The target is the 16S rRNA processing protein RimM from Streptococcus.

Target sequence: MSYGDIKKELKQLCENGWDASFSYAGQNCAIFPNTSTDFLVSIGDNDYHARSYDELINLDISGKTLVEVISKSTDIQYY

Starting nanobody, numbered sequentially along the chain: DVQLVESGGGLVQPGGSLRLSCAASGRTFLKLAFGWFRQAPGKEREFVVAISGSRITDDAVSLEGRFTISRDNAKNTVYLQINSLRPEDTAVYYCASLWRFDPGPLSGEETYDYWGQGTLVTVSS

This is the structural model for those sequences.
């Protein structure tokens, strides 16, 4: 998927409150929208919080953005 | 180990309202989904309603919208608001939870890994 496609899907996730799951570097990962201003991102054993779509796409995950992480992930599913 | 403790049960008049609480401890509350079940005397335990994140999985058509689930993530607590109470709502109400990663059907009690001990709601006749 392109970065643009990933950003579009993440914007829909923020607007609709979808959960997401994916695999990254052999780790189980998820995005859990809890409120319209609280999105929990779990990357293996590490948790990150974003308060908006803009924060979500720019999260720093060990030197990569969430969009970069998803671009290298597999089996992304929305719920 | 997740521990769930229900509270708020008691004796109530028909047509009244009651709010049940489910306090969760032990694990990250935000990674859990929650459901409410009930068991009336002499009946099998039945699904009432569930919540995963901000979305409610509604199987409450048989309950006519009288039961509303919510969660307060700051207090690690799930609520069940019961309105327009009827004598047939008399039951032990159970809170249950599971991990949000791979949801089975939230209406199925076999999907849930953790259960509270229940709280009794009695609606007088």

All structures and changes in binding described here come from computation, not measurement.

## Trial 1: Leu30Phe

Leu30Phe, in the binder's CDR1, is expected to give a much weaker binder. Leucine rests against the target's Leu40, whereas the phenylalanine variant cannot be placed with confidence. A rigid aromatic ring may be too bulky here.

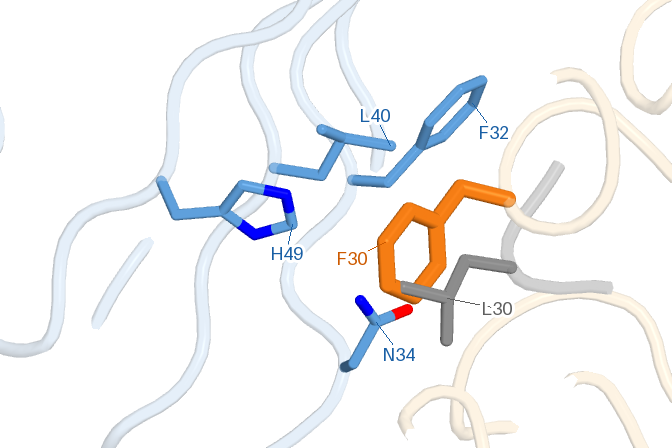
Leu30Phe near the target's Phe32, Leu40 and His49, with the old side chain gray, the new one orange and target residues blue. In every panel, a dashed line is a polar contact in that particular model; the discussion ignores those that don't recur across predictions.

## Trial 2: Leu30Ile

Leu30Ile underperforms the starting design in silico. No reliable binding position replaces the one in which leucine meets the target's Leu40. Isoleucine matches leucine in size but branches nearer the backbone, so shape probably matters as well as hydrophobicity.

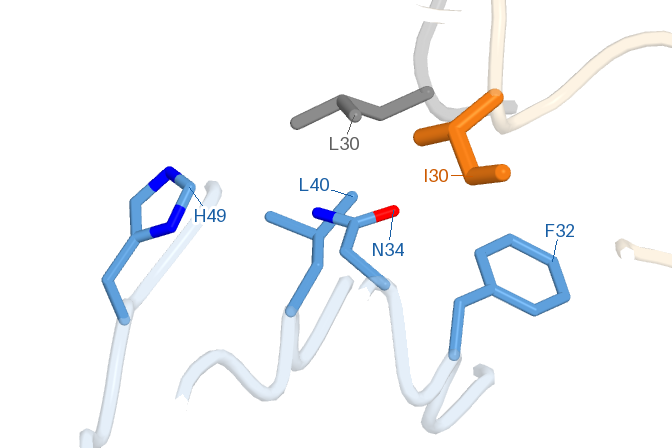
Leu30Ile beside the target's Phe32, Leu40 and His49.

## Trial 3: Arg100Glu

With Arg100Glu, in CDR3, the modelled interface deteriorates sharply. The arginine forms a salt bridge with the target's Asp19, lies against Phe32 and hydrogen-bonds to Asn34. Glutamate would bring a negative charge toward Asp19, which may explain why the variant finds no dependable pose.

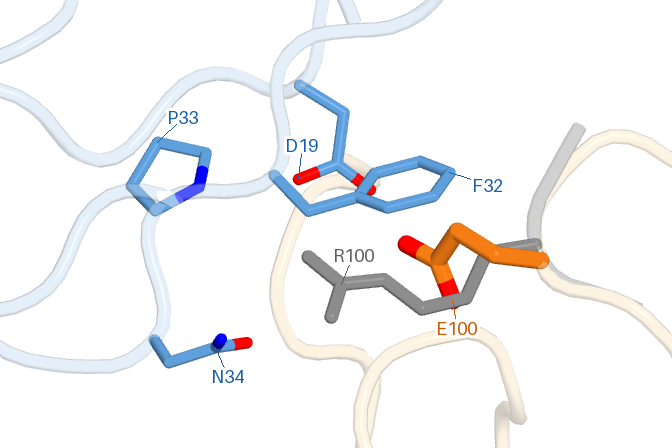
Arg100Glu laid onto the earlier pose, with the target's Asp19, Phe32 and Asn34.

## Trial 4: Lys31Thr

Lys31Thr, in CDR1, comes out about level in the prediction. Lysine touches the target's Phe32 and Leu40 and pairs with Asp47; the shorter, neutral threonine keeps only Phe32.

The binder also shifts. Its Arg27 gains a salt bridge to the target's Asp45, its Thr28 a hydrogen bond to Asp47, and its Leu30 contact with Phe32, while its Arg55 and Pro103 leave Tyr79 and its Arg100 loses the bond to Asn34. Gains and losses apparently cancel, and Lys31 stays.

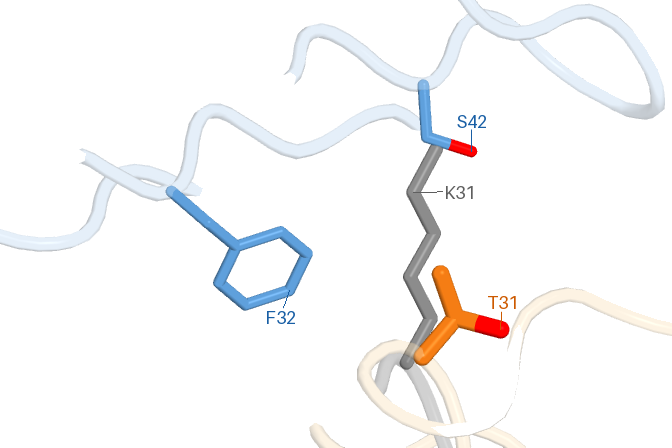
Lys31Thr with the target's Phe32 and Ser42, the old binder laid onto the new pose.

## Trial 5: Arg100Ile

Arg100Ile comes out far behind in the prediction. Isoleucine can supply neither the salt bridge to the target's Asp19 nor the hydrogen bond to Asn34, and the binder's placement becomes uncertain. A hydrophobic side chain near the target's Phe32 seems insufficient.

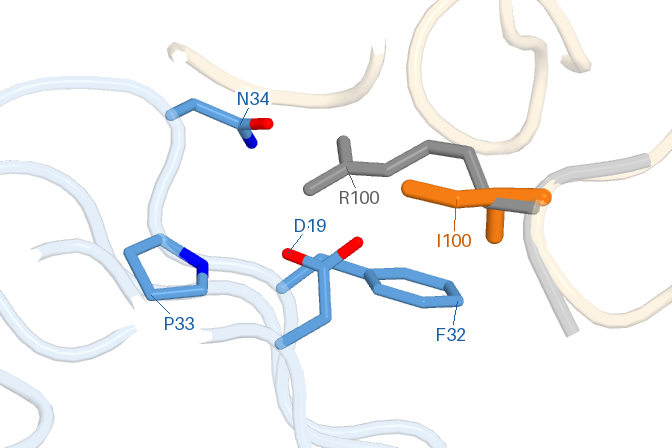
Arg100Ile laid onto the earlier pose, near the target's Asp19, Phe32 and Asn34.

## Trial 6: Phe101Leu

Phe101Leu, in CDR3, leaves the modelled interface about as good as before. Phenylalanine covers the target's Ala30 and Phe32, while leucine meets Asp19, Phe32 and Tyr79, and the binder's Arg55 and Pro103 lose their contacts with Tyr79. An aromatic ring therefore looks dispensable, but the mutation is not kept.

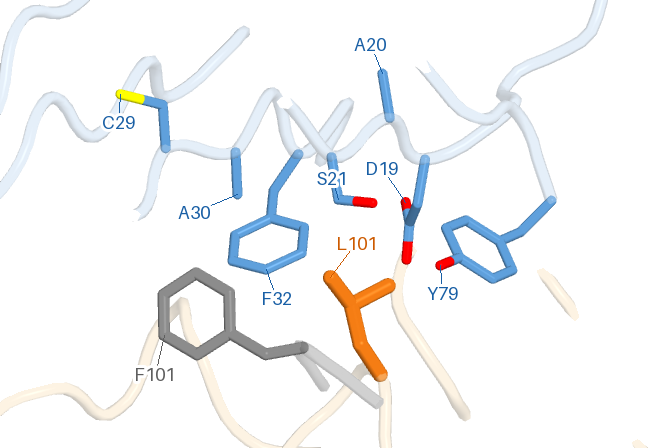
Phe101Leu among the target's Asp19, Ala30, Phe32 and Tyr79.

## Trial 7: Arg100Asp

Arg100Asp is expected to be a far weaker binder. The complex can no longer be modelled with confidence. Like glutamate, aspartate would probably repel the target's Asp19, and it lacks arginine's long stem for lying along Phe32.

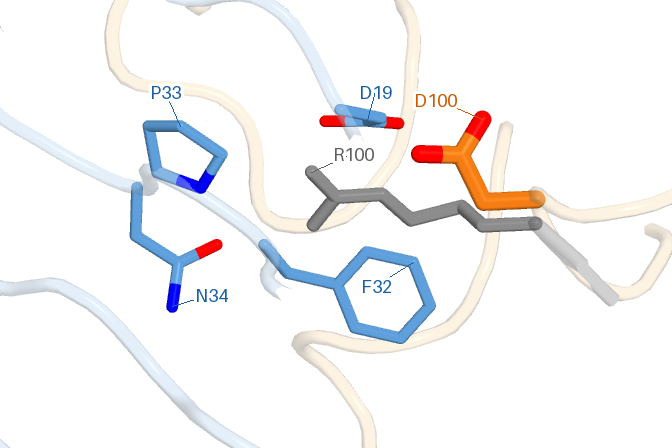
Arg100Asp laid onto the earlier pose, facing the target's Asp19, Phe32 and Asn34.

## Trial 8: Ser54Gln

Ser54Gln, in CDR2, outperforms the starting design in silico and becomes the running best. Serine only grazes the target's Pro33 and Asn34. Glutamine settles against Asn34 and Thr35 and hydrogen-bonds to the Thr35 backbone, so a larger polar side chain seems to suit this stretch. The binder's Phe101 also gains contact with the target's Ser42.

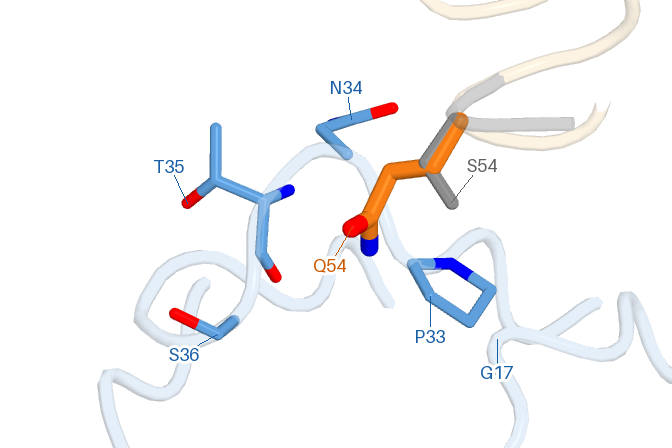
Ser54Gln alongside the target's Pro33, Asn34 and Thr35.

## Trial 9: Arg100Tyr

Arg100Tyr falls far behind the running best in the prediction. Arginine now hydrogen-bonds to the backbone of the target's Pro33, besides engaging Asp19, Phe32 and Asn34. The tyrosine variant has no trustworthy pose, which suggests that a ring and a hydroxyl cannot replace a flexible, positively charged side chain.

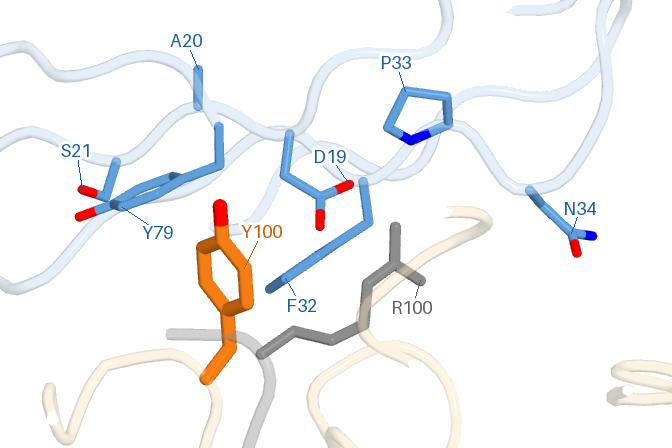
Arg100Tyr with the target's Asp19, Phe32, Pro33 and Asn34.

## Trial 10: Phe101Lys

The modelled interface deteriorates greatly with Phe101Lys. In the running best, phenylalanine lies on the target's Cys29, Ala30, Phe32 and Ser42; with lysine, the binder's position is unresolved. Burying a charge against this largely nonpolar patch is probably costly.

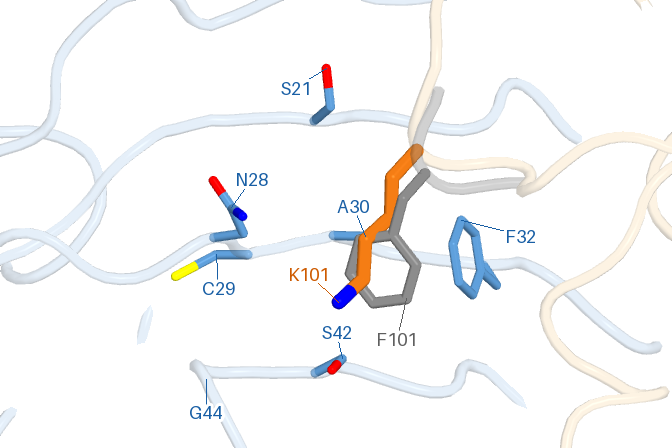
Phe101Lys near the target's Cys29, Ala30, Phe32 and Ser42.

## Trial 11: Phe101Pro

Phe101Pro is expected to be a stronger binder and is carried forward. Proline keeps the target's Phe32 but exchanges Cys29, Ala30 and Ser42 for Asp19 and Tyr79, while the binder's Ser52 loses a hydrogen bond to Asp19. Leucine reached the same partners without benefit, so the gain may come from proline's compact ring or its restraint of the backbone beside the binder's Arg100.

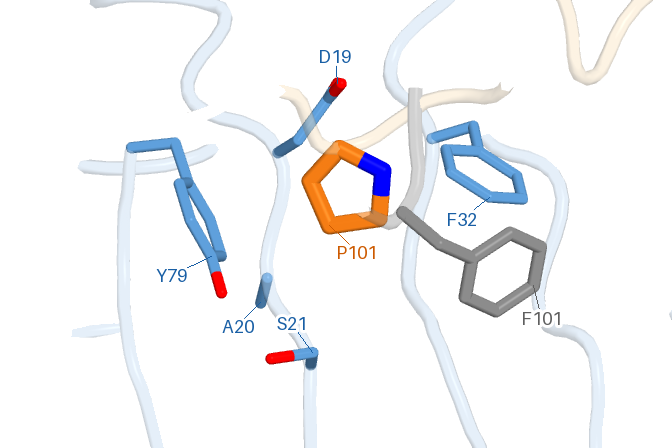
Phe101Pro with the target's Asp19, Phe32 and Tyr79, the old binder laid onto the new pose.

## Trial 12: Asp102Val

Asp102Val, in CDR3, comes out ahead in the prediction and joins the running best. Both residues only brush the target's Tyr79, so the contacts do not explain the result. Removing a negative charge near an acidic target, or altering the loop's preferred shape, might contribute.

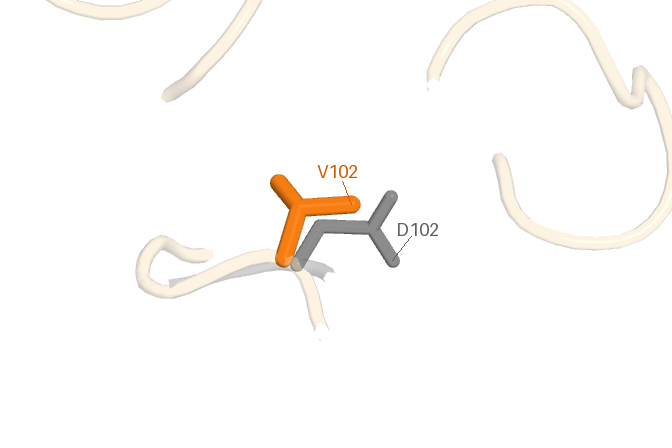
Asp102Val, with no target residue close enough to be drawn.

## Trial 13: Pro101Val

Pro101Val underperforms the running best by a wide margin in silico. Valine retains the target's Phe32 and Tyr79 and trades Asp19 for Ser21, a change that hardly accounts for so large a loss. Since leucine was tolerated in an earlier design, valine's branching next to the backbone may suit this loop poorly, in addition to any rigidity lost with proline.

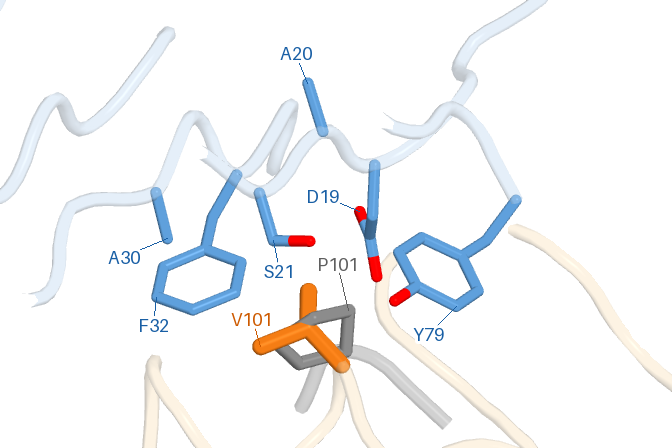
Pro101Val among the target's Asp19, Ser21, Phe32 and Tyr79.

## Trial 14: Arg100Ile

Made on the current running best, Arg100Ile is again expected to be a much weaker binder. Without arginine's links to the target's Asp19, Phe32, Pro33 and Asn34, no credible pose emerges. The mutations adopted so far do not appear to reduce the dependence on this residue.

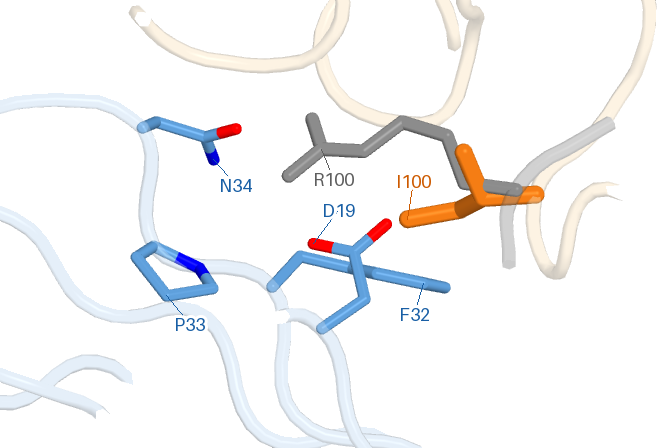
Arg100Ile laid onto the earlier pose, with the target's Asp19, Phe32, Pro33 and Asn34.

## Trial 15: Gln54Asp

The modelled interface improves with Gln54Asp, which becomes the running best. Aspartate, like glutamine, sits against the target's Asn34 and Thr35, and its backbone now hydrogen-bonds to that of Asn34. The binder's neighbouring Arg55 gains hydrogen bonds to the backbone of the target's Cys14 and Glu15, and contact with Ser36. The shorter side chain may let CDR2 seat more closely; no salt bridge to the target accompanies the new charge.

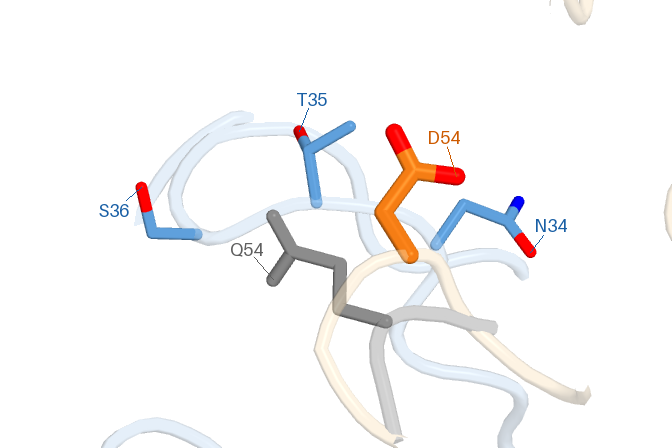
Gln54Asp beside the target's Asn34, Thr35 and Ser36.

## Trial 16: Arg100Lys

Arg100Lys comes out behind in the prediction. Lysine preserves the salt bridge to the target's Asp19, the contact with Phe32 and the hydrogen bond to Asn34, but misses the Pro33 backbone, and the binder's Pro101 loses contact with Asp19. Positive charge seems to hold the pose, while arginine's broad guanidinium group can bond to more partners at once.

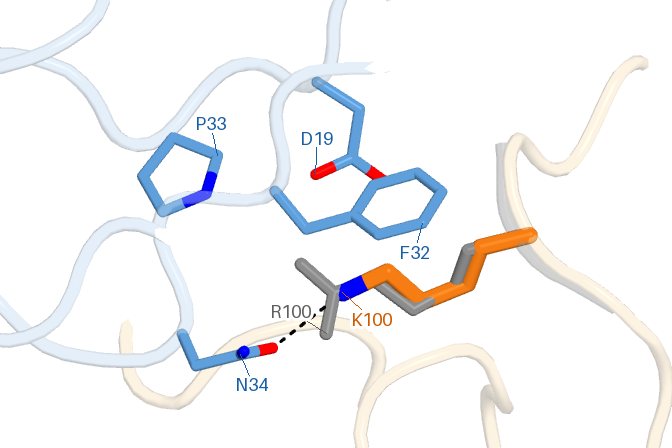
Arg100Lys with the target's Asp19, Phe32, Pro33 and Asn34.

## Trial 17: Arg55Ile

Arg55Ile, in CDR2, underperforms the running best in silico. Arginine bonds to the backbone of Cys14 and Glu15, at the end of a target helix, and touches Ser36; isoleucine merely rests on the target's Gly17. Free backbone carbonyls at a helix end generally welcome a positive hydrogen-bond donor, which isoleucine cannot provide.

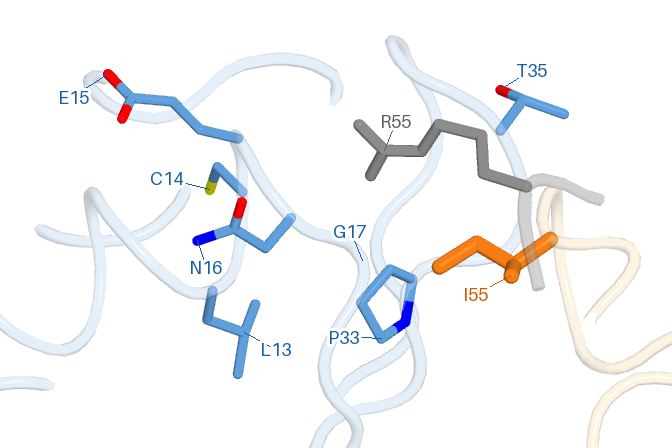
Arg55Ile near the target's Cys14, Glu15 and Gly17.

## Trial 18: Gly53Leu

Gly53Leu, also in CDR2, is expected to make a far weaker binder. Glycine makes only glancing contact with the target's Pro33 and Asn34, yet with leucine the pose becomes unreliable. There may be no room for a large side chain, or the loop may need glycine's backbone freedom.

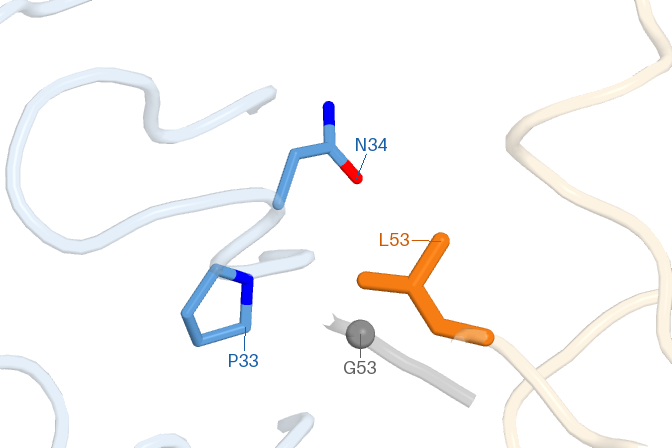
Gly53Leu next to the target's Pro33 and Asn34.

## Trial 19: Arg55Lys

Arg55Lys performs on a par with the running best in silico and is not adopted. Lysine gives up the target's Cys14, Glu15 and Ser36 and hydrogen-bonds to the Gly17 backbone instead. The binder's Asp54 no longer lies against the target's Asn34 and Thr35, nor its Ile56 against Gly17. Taken with the isoleucine result, this suggests that a long, positive donor matters more than its exact backbone partner.

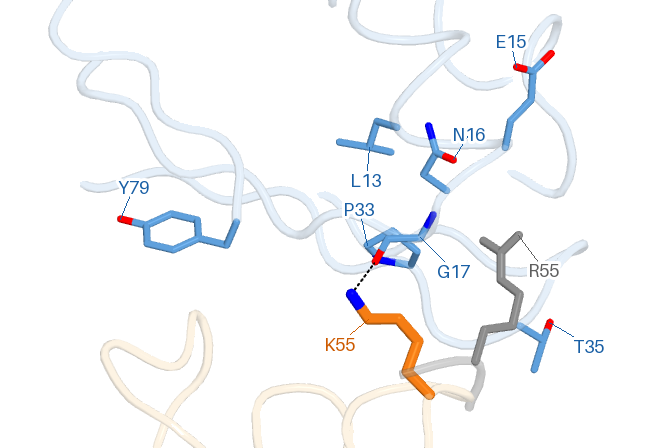
Arg55Lys near the target's Glu15, Asn16 and Gly17.

## The final design and the target's preferences

The best design overall carries Ser54Asp + Phe101Pro + Asp102Val. It is expected to be a much stronger binder than the starting nanobody, and its interface is predicted with confidence.

Final sequence: DVQLVESGGGLVQPGGSLRLSCAASGRTFLKLAFGWFRQAPGKEREFVVAISGDRITDDAVSLEGRFTISRDNAKNTVYLQINSLRPEDTAVYYCASLWRPVPGPLSGEETYDYWGQGTLVTVSS

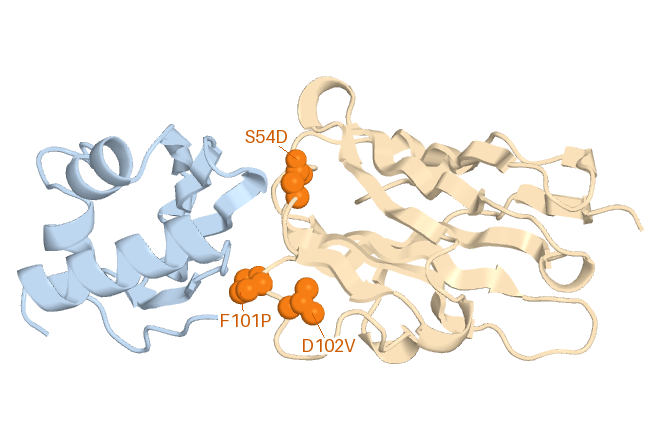
The whole final complex, with the target pale blue, the binder pale orange and the side chains that differ from the start as orange spheres.

The predictions favor a binder centred on the target's Phe32, which the binder's Lys31, Arg100 and Pro101 all touch. Position 100 is best served by arginine, which also links the target's Asp19, Pro33 and Asn34; lysine falls short, and the acidic, aliphatic and aromatic replacements fare far worse. At binder position 101, proline is preferred against the target's Asp19, Phe32 and Tyr79, phenylalanine and leucine are workable, and lysine and valine are to be avoided. Valine is favored over aspartate at 102, for reasons the contacts leave open.

In CDR2, the predictions favor glycine over leucine at 53, aspartate at 54 against the target's Asn34 and Thr35, and arginine or lysine, rather than isoleucine, at 55 to bond to the backbone around the end of the target's helix. The binder's Ile56 also contacts the target's Gly17, but is untested. In CDR1, leucine at 30 is preferred to isoleucine and especially phenylalanine, although it is not among the final design's main contacts. The binder's Lys31 reaches the target's Leu40 and Asp47, but threonine does about as well in a shifted pose, so that salt bridge appears more negotiable than the one to Asp19.